The nanobody covered a mostly helical surface of its target, an HTH hxlR-type domain-containing protein, where nonpolar side chains lay among charged and polar ones beside a short loop. Every structure here was modeled, and every verdict on binding was a prediction computed from such a model, with nothing measured.

Target sequence: MGLVRDVLARVGDKWTVLVITTLGDGPLRFTALHERIAGVSQRMLSQTLRSLTRDGLITRTAYAEVPPRVEYELTPLGRSLSDTVTHVVRWVQAHQIEIVHNREVFDGAGSAAP

Starting nanobody: QVQLVESGGGLVQAGGSLRLSCTASGRTDDILIVAWFRQAPGKERDRVSAIILIFDETWYHDSVKGRFTISRDNAKNTVYLQMNSLKPEDTAVYYCAASTSLSGISESKMDYWGQGTQVTVSS

Modelled complex:
Amino acid sequence: MGLVRDVLARVGDKWTVLVITTLGDGPLRFTALHERIAGVSQRMLSQTLRSLTRDGLITRTAYAEVPPRVEYELTPLGRSLSDTVTHVVRWVQAHQIEIVHNREVFDGAGSAAP
Amino acid sequence: QVQLVESGGGLVQAGGSLRLSCTASGRTDDILIVAWFRQAPGKERDRVSAIILIFDETWYHDSVKGRFTISRDNAKNTVYLQMNSLKPEDTAVYYCAASTSLSGISESKMDYWGQGTQVTVSS
Repeated sequence: MGLVRDVLARVGDKWTVLVITTLGDGPLRFTALHERIAGVSQRMLSQTLRSLTRDGLITRTAYAEVPPRVEYELTPLGRSLSDTVTHVVRWVQAHQIEIVHNREVFDGAGSAAP
Repeated sequence: QVQLVESGGGLVQAGGSLRLSCTASGRTDDILIVAWFRQAPGKERDRVSAIILIFDETWYHDSVKGRFTISRDNAKNTVYLQMNSLKPEDTAVYYCAASTSLSGISESKMDYWGQGTQVTVSS
């Protein structure tokens, strides 16, 4: 049960979604990911990559070069999660008019604090 | 089924500006990523810029960073490419492309393509 909650929290995380989307085009180094994902801090990107690696959604490969080259790559499991996130996004877009209308009704019905 | 129509191309002097538009019609709710590509005569098609719509997250090729800006107008189902400080090497046919998934921004990930609009930058 805790695993499901943890993975659902990852799916809703902006930086997780941007990392898996960006890696969809192939493996990248940390600096390339940082450059490509506007607004992400080095600390946040590092934390996100660690979490995704821990869950097996990406792999981290260190090549024995001088200097060492480290790349991150989406796994088949990570690609499967990307498809699931796409489905959730499409659900929201398909119901956007209804959700916005419901919010307007709620907000207009005097939901202001006492 | 999504149709993409580019506009705003033309002839401009070096240092000038153009704004390209990509207007989507059909099942536009399915679009998650929009990208601009360009192809100069005798060259391969290159990715110029992209936007991941749910986050307004943008990407730019190094050769255009600081000069080009991708943006969108949700009400018009339109994505723009503002091209400033144009150079002769920016001369190309510019294509708008769209993806219905979050699988990446590369050419192979695009599901729909416009017909292209010519941009010519003279010296």

Residues are numbered sequentially along each chain, not by an antibody scheme. Each mutation was made on the best design so far, called the template.

## Step 1: p.Ser106Lys

Ser106 in CDR3 rested against target Asp25, hydrogen bonding to it through both backbone and side chain. With lysine, predicted binding was reduced. The backbone bond and packing survived, but the side-chain bond disappeared, as did one from binder Lys109 to the backbone of target Gly24. A well-placed hydroxyl apparently suited this carboxylate better than a long, flexible cation.

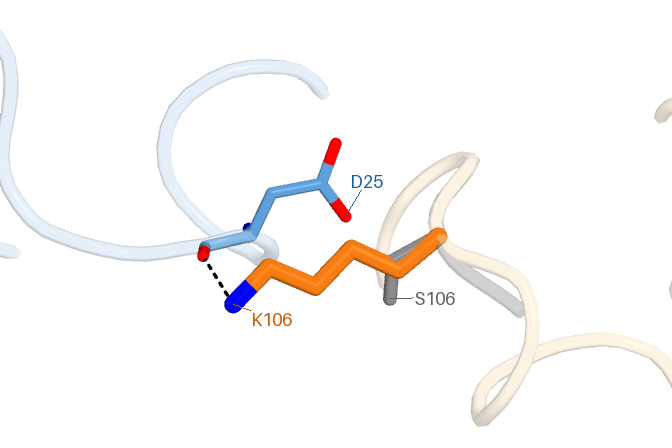
The p.Ser106Lys site beside target Asp25, with the old side chain gray, the new one orange and the target blue. These views use one predicted model apiece and draw its polar contacts as dashes; the text follows the consensus of the predictions, so the two can differ.

## Step 2: p.Leu102Pro

The backbone of CDR3 Leu102 hydrogen bonded to target Thr21, Ser82 and Thr86. The proline variant scored far below the template. It could not be placed reliably on the target, so its contacts were unknown. Proline lacks an amide hydrogen and restricts the backbone, which plausibly disrupted this network.

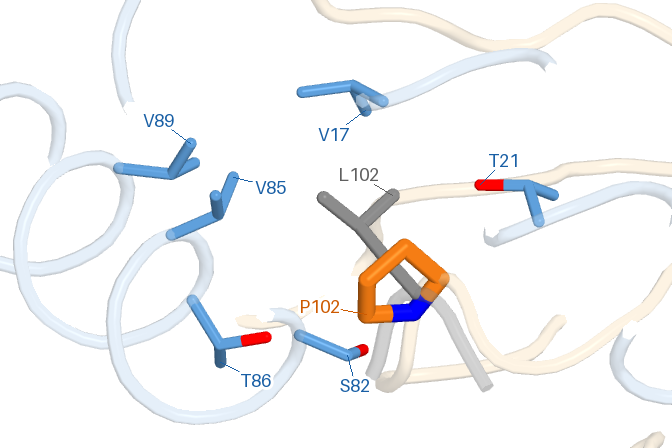
The p.Leu102Pro site among target Val17, Thr21, Ser82, Val85, Thr86 and Val89.

## Step 3: p.Asp29Ser

Asp29 in CDR1 only grazed target Gln93. Serine improved predicted binding and became part of the template. The backbones of binder Ser29 and Ile31 now both bonded to Gln93, and binder Leu32 gained contact with target Arg90. A smaller, uncharged residue may have let the loop settle against the helix.

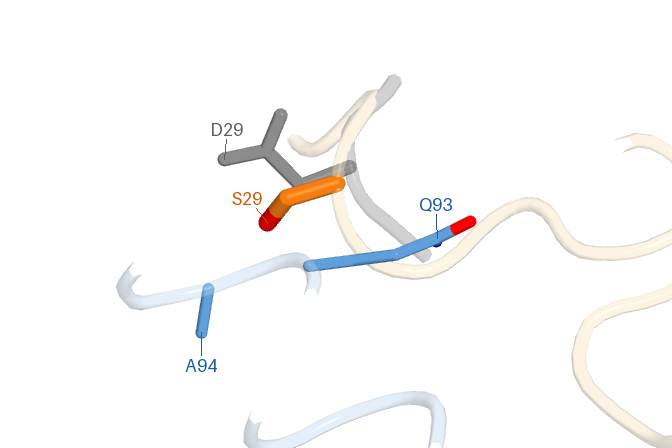
The p.Asp29Ser site with target Gln93 and Ala94.

## Step 4: p.Ile33Pro

Ile33 in CDR1 made marginal contact with target Thr21. Proline was predicted to be strongly deleterious. It had no consistent target contact, and the binder lost both Leu32's packing against target Arg90 and Lys109's salt bridge to target Asp25. Losses in two loops suggested that isoleucine supported the shape of the binding surface.

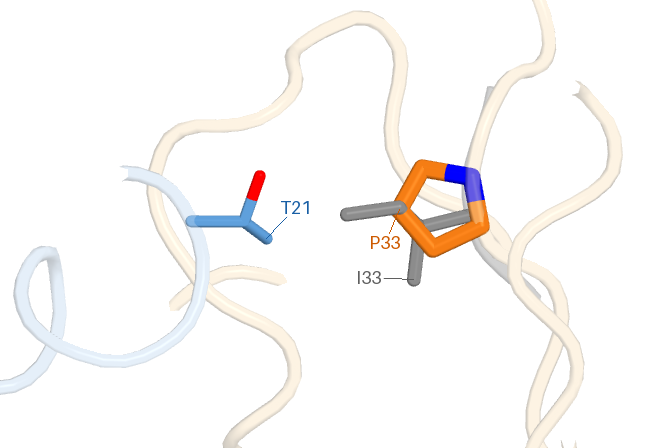
The p.Ile33Pro site with target Thr21.

## Step 5: p.Glu57His

Glu57 in CDR2 lay against target Leu18 and Ala38 and hydrogen bonded to the latter's backbone. The histidine variant was predicted to bind more tightly and was carried forward. It gave up that bond but touched target Ile37 as well as Leu18 and Ala38. A largely neutral ring probably suited this nonpolar patch better than a carboxylate, which is costly to remove from water.

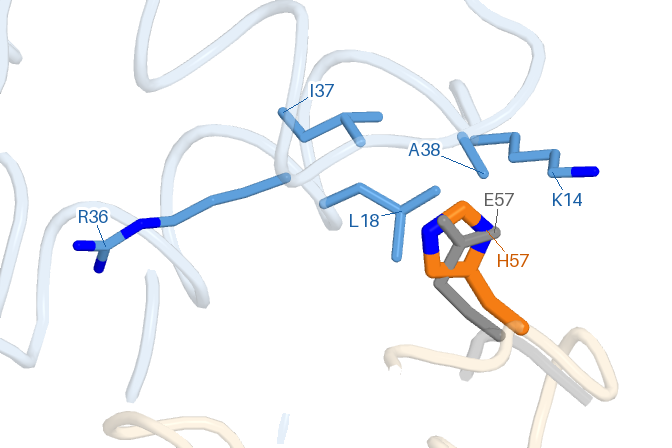
The p.Glu57His site with target Lys14, Leu18, Arg36, Ile37 and Ala38.

## Step 6: p.Ile105Gly

Ile105 in CDR3 hydrogen bonded to target Asp25 through its backbone. Glycine reduced predicted binding. The local bond remained, but binder Ser29 and Ile31 lost their bonds to target Gln93, and binder Asp30 lost a salt bridge to target Arg90. Gains elsewhere, including a backbone bond from binder Thr100 to Arg90, evidently did not compensate. Glycine's flexibility may have shifted how the nanobody sat.

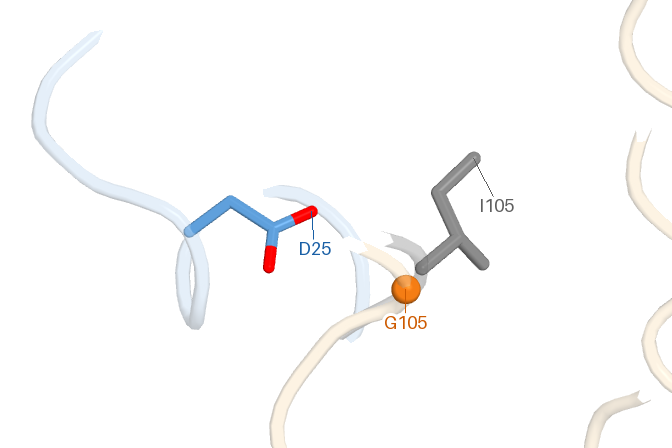
The p.Ile105Gly site with target Asp25.

## Step 7: p.Leu32Val

Leu32 in CDR1 leaned on target Thr86, Val89 and Arg90. The valine variant scored above the template and replaced it. Val32 kept only the Arg90 contact, while binder Ser29 reached target Ala94 and the backbone of binder Thr100 bonded to Arg90. The shorter side chain perhaps allowed its neighbors a closer approach.

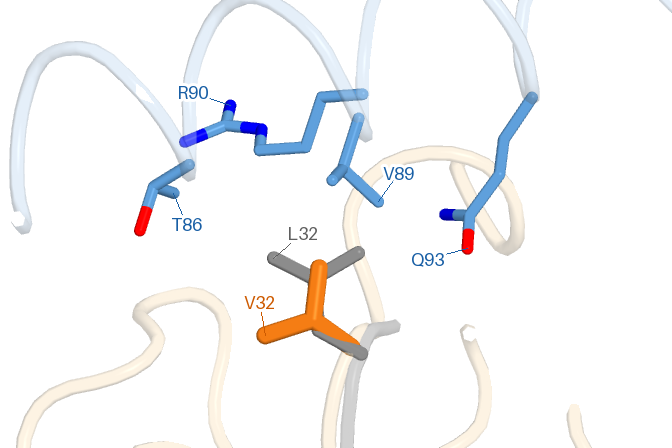
The p.Leu32Val site with target Thr86, Val89, Arg90 and Gln93.

## Step 8: p.Thr100Leu

Thr100 in CDR3 made that backbone bond to target Arg90. Leucine left predicted binding essentially unchanged, so threonine stayed. Leu100 merely brushed target Thr86 and Arg90, suggesting that the bond was dispensable.

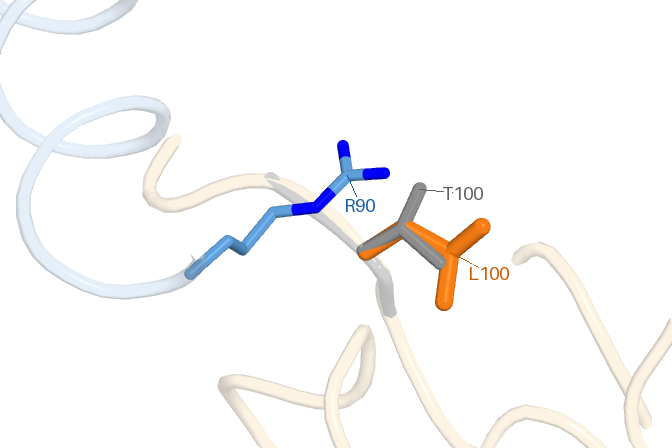
The p.Thr100Leu site with target Arg90.

## Step 9: p.Asp30Thr

Asp30 in CDR1 sat against target Arg90 and formed a salt bridge with it. The mutation was predicted to be neutral and was not retained. Threonine preserved the packing without the charge pair, and binder Thr100 lost its bond to Arg90. Salt bridges at a surface often contribute little because water competes for both partners, which may have applied here.

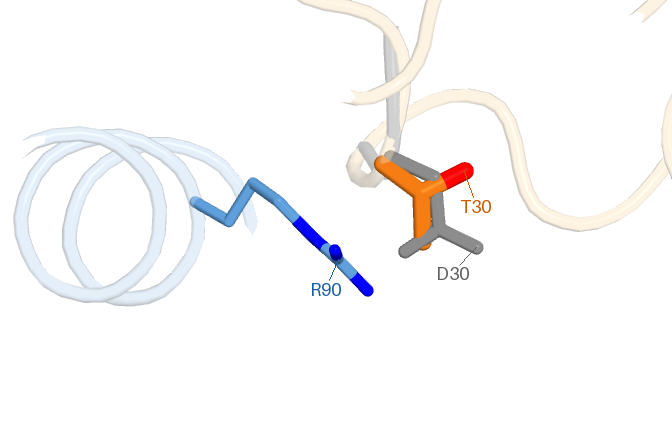
The p.Asp30Thr site with target Arg90.

## Step 10: p.Ile105Glu

Binder Ile105 still met target Asp25 through its backbone. Glutamate scored about level with the template, which was kept. The backbone bond persisted, binder Lys109 gained a salt bridge to Asp25, and binder Thr100 lost its bond to target Arg90. Taken with the glycine result, this suggested that backbone restraint mattered more here than side-chain chemistry.

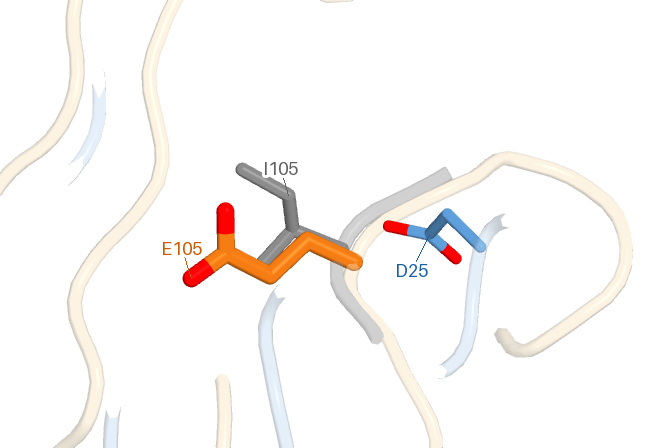
The p.Ile105Glu site with target Asp25.

## Step 11: p.Ser29Met

Ser29 in CDR1 touched target Gln93 and Ala94, with a backbone bond to Gln93. Predicted binding was about the same with methionine, and serine remained. The contacts were also the same. Since a larger residue fitted, the earlier gain at this position probably owed more to removing aspartate's charge than to serine's size.

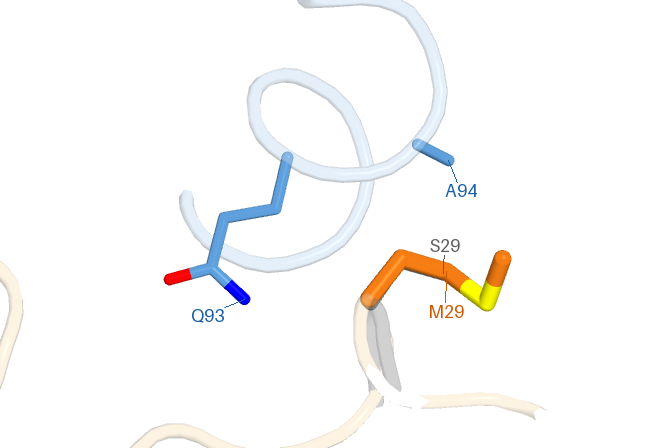
The p.Ser29Met site with target Gln93 and Ala94.

## Step 12: p.Ile33Lys

Binder Ile33 lay just within reach of target Thr21. The lysine variant was less likely to bind, by the model. Its own contact was equally faint, but binder Leu102 lost its bond to target Ser82 while gaining packing against target Thr86, and binder Thr100 lost its bond to target Arg90. As with proline, replacing isoleucine seemed to disturb support for the loops.

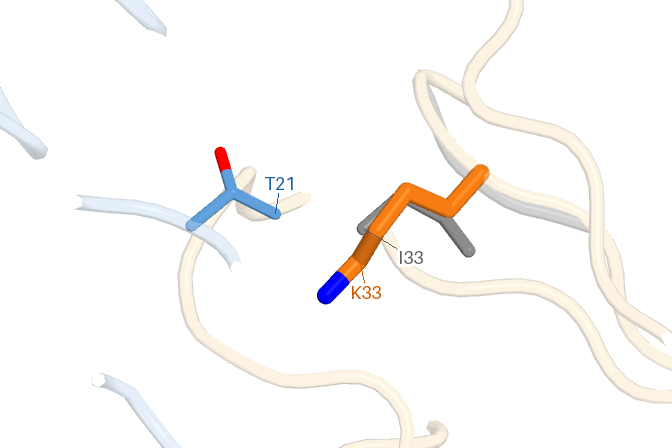
The p.Ile33Lys site with target Thr21.

## Step 13: p.Phe55Asn

Phe55 in CDR2 covered target Lys14, Val17 and Leu18. With asparagine, the nanobody was predicted to bind more weakly. Asn55 only skimmed Lys14 and Leu18, although binder Val32 gained contact with target Val89 and framework Asn74 bonded to target Gln96. A small amide likely could not replace an aromatic ring over nonpolar side chains and lysine's hydrocarbon stem.

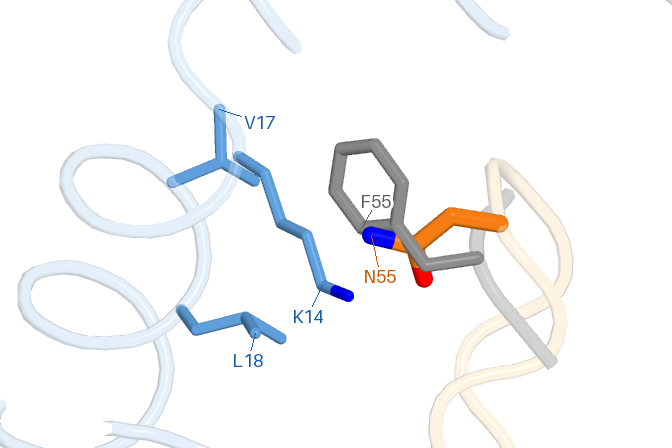
The p.Phe55Asn site with target Lys14, Val17 and Leu18.

## Step 14: p.Gly104Ser

Gly104 in CDR3 had slight contact with target Thr21 and Asp25. Serine was predicted to be deleterious. It touched target Gly24 and bonded to Asp25, but binder Ile105 and Ser106 lost their backbone bonds to Asp25, as did binder Thr100 to target Arg90. The added side chain apparently displaced a better arrangement.

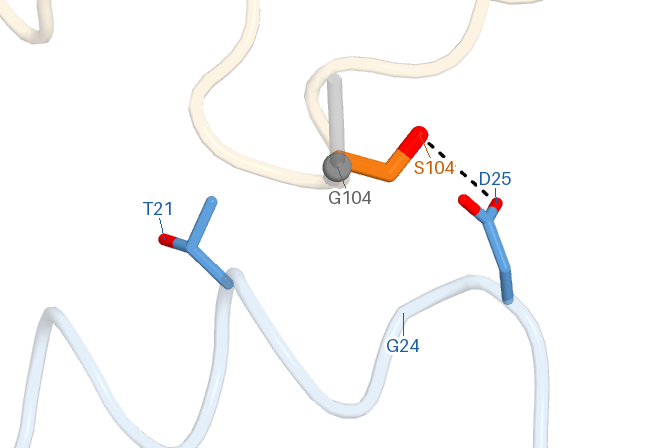
The p.Gly104Ser site with target Thr21, Gly24 and Asp25.

## Step 15: p.Thr100Val

Binder Thr100 engaged target Arg90 through its main chain. Valine was predicted to be neutral, leaving the template as it was. Similar in shape to threonine, it kept that bond. As with leucine, the hydroxyl appeared unnecessary.

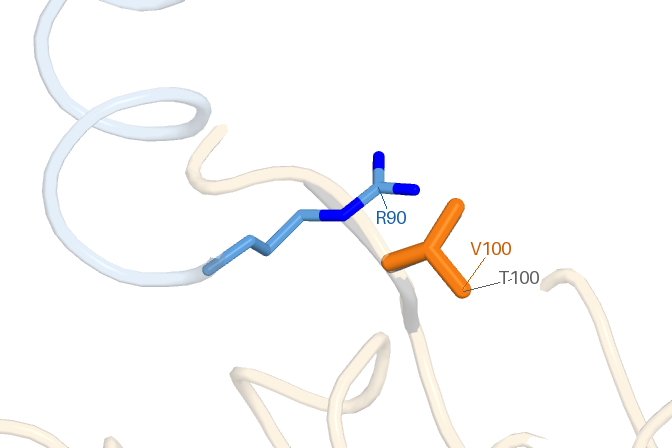
The p.Thr100Val site with target Arg90.

## Step 16: p.Ser101Pro

Ser101 in CDR3 scarcely reached target Thr86. The proline variant scored below the template. Its contacts were unchanged and did not explain the result, though backbone strain beside binder Leu102 was one possibility.

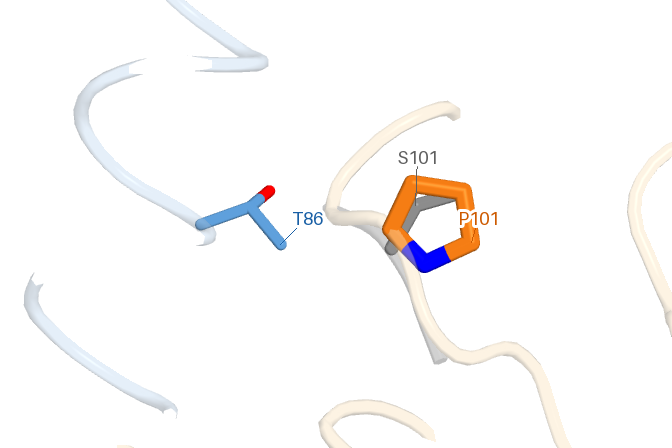
The p.Ser101Pro site with target Thr86.

## Step 17: p.Val32Ala

Val32 in CDR1 rested on target Arg90. Predicted binding was reduced with alanine. Ala32 made no lasting target contact, and binder Asp30 lost both its packing and its salt bridge with Arg90, although binder Thr100 gained a hydrogen bond to that arginine. Valine seemed the best size tried, with leucine perhaps crowding the site and alanine falling short.

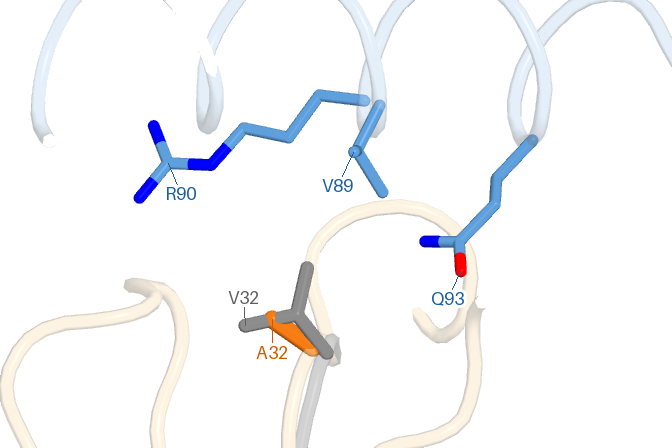
The p.Val32Ala site with target Val89, Arg90 and Gln93.

## The resulting design

The best design carried p.Asp29Ser, p.Leu32Val and p.Glu57His. It was predicted to bind far more tightly than the starting nanobody, and its interface was modeled with confidence.

Final sequence: QVQLVESGGGLVQAGGSLRLSCTASGRTSDIVIVAWFRQAPGKERDRVSAIILIFDHTWYHDSVKGRFTISRDNAKNTVYLQMNSLKPEDTAVYYCAASTSLSGISESKMDYWGQGTQVTVSS

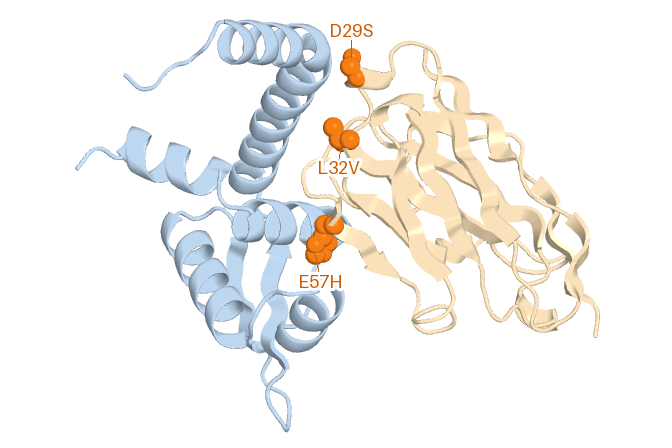
The final complex, with the target pale blue, the binder pale orange and the side chains that differ from the start as orange spheres.

Against the target helix bearing Arg90 and Gln93, the predictions favored a CDR1 with an uncharged residue at 29, a compact hydrophobic valine at 32 and isoleucine at 33. Over the target's nonpolar patch of Val17, Leu18, Ile37 and Ala38, they favored rings in CDR2: phenylalanine at 55 and histidine at 57. In CDR3, they favored keeping Leu102's backbone bonds to target Ser82 and Thr86, along with a turn around target Asp25 that had glycine at 104 and serine's hydroxyl at 106.

Binder positions 30 and 100 tolerated the substitutions tried, and 105 accepted glutamate. The changes to avoid, by the model, were proline at 33, 101 or 102, lysine at 33 or 106, alanine at 32, a small polar residue at 55, serine at 104 and glycine at 105.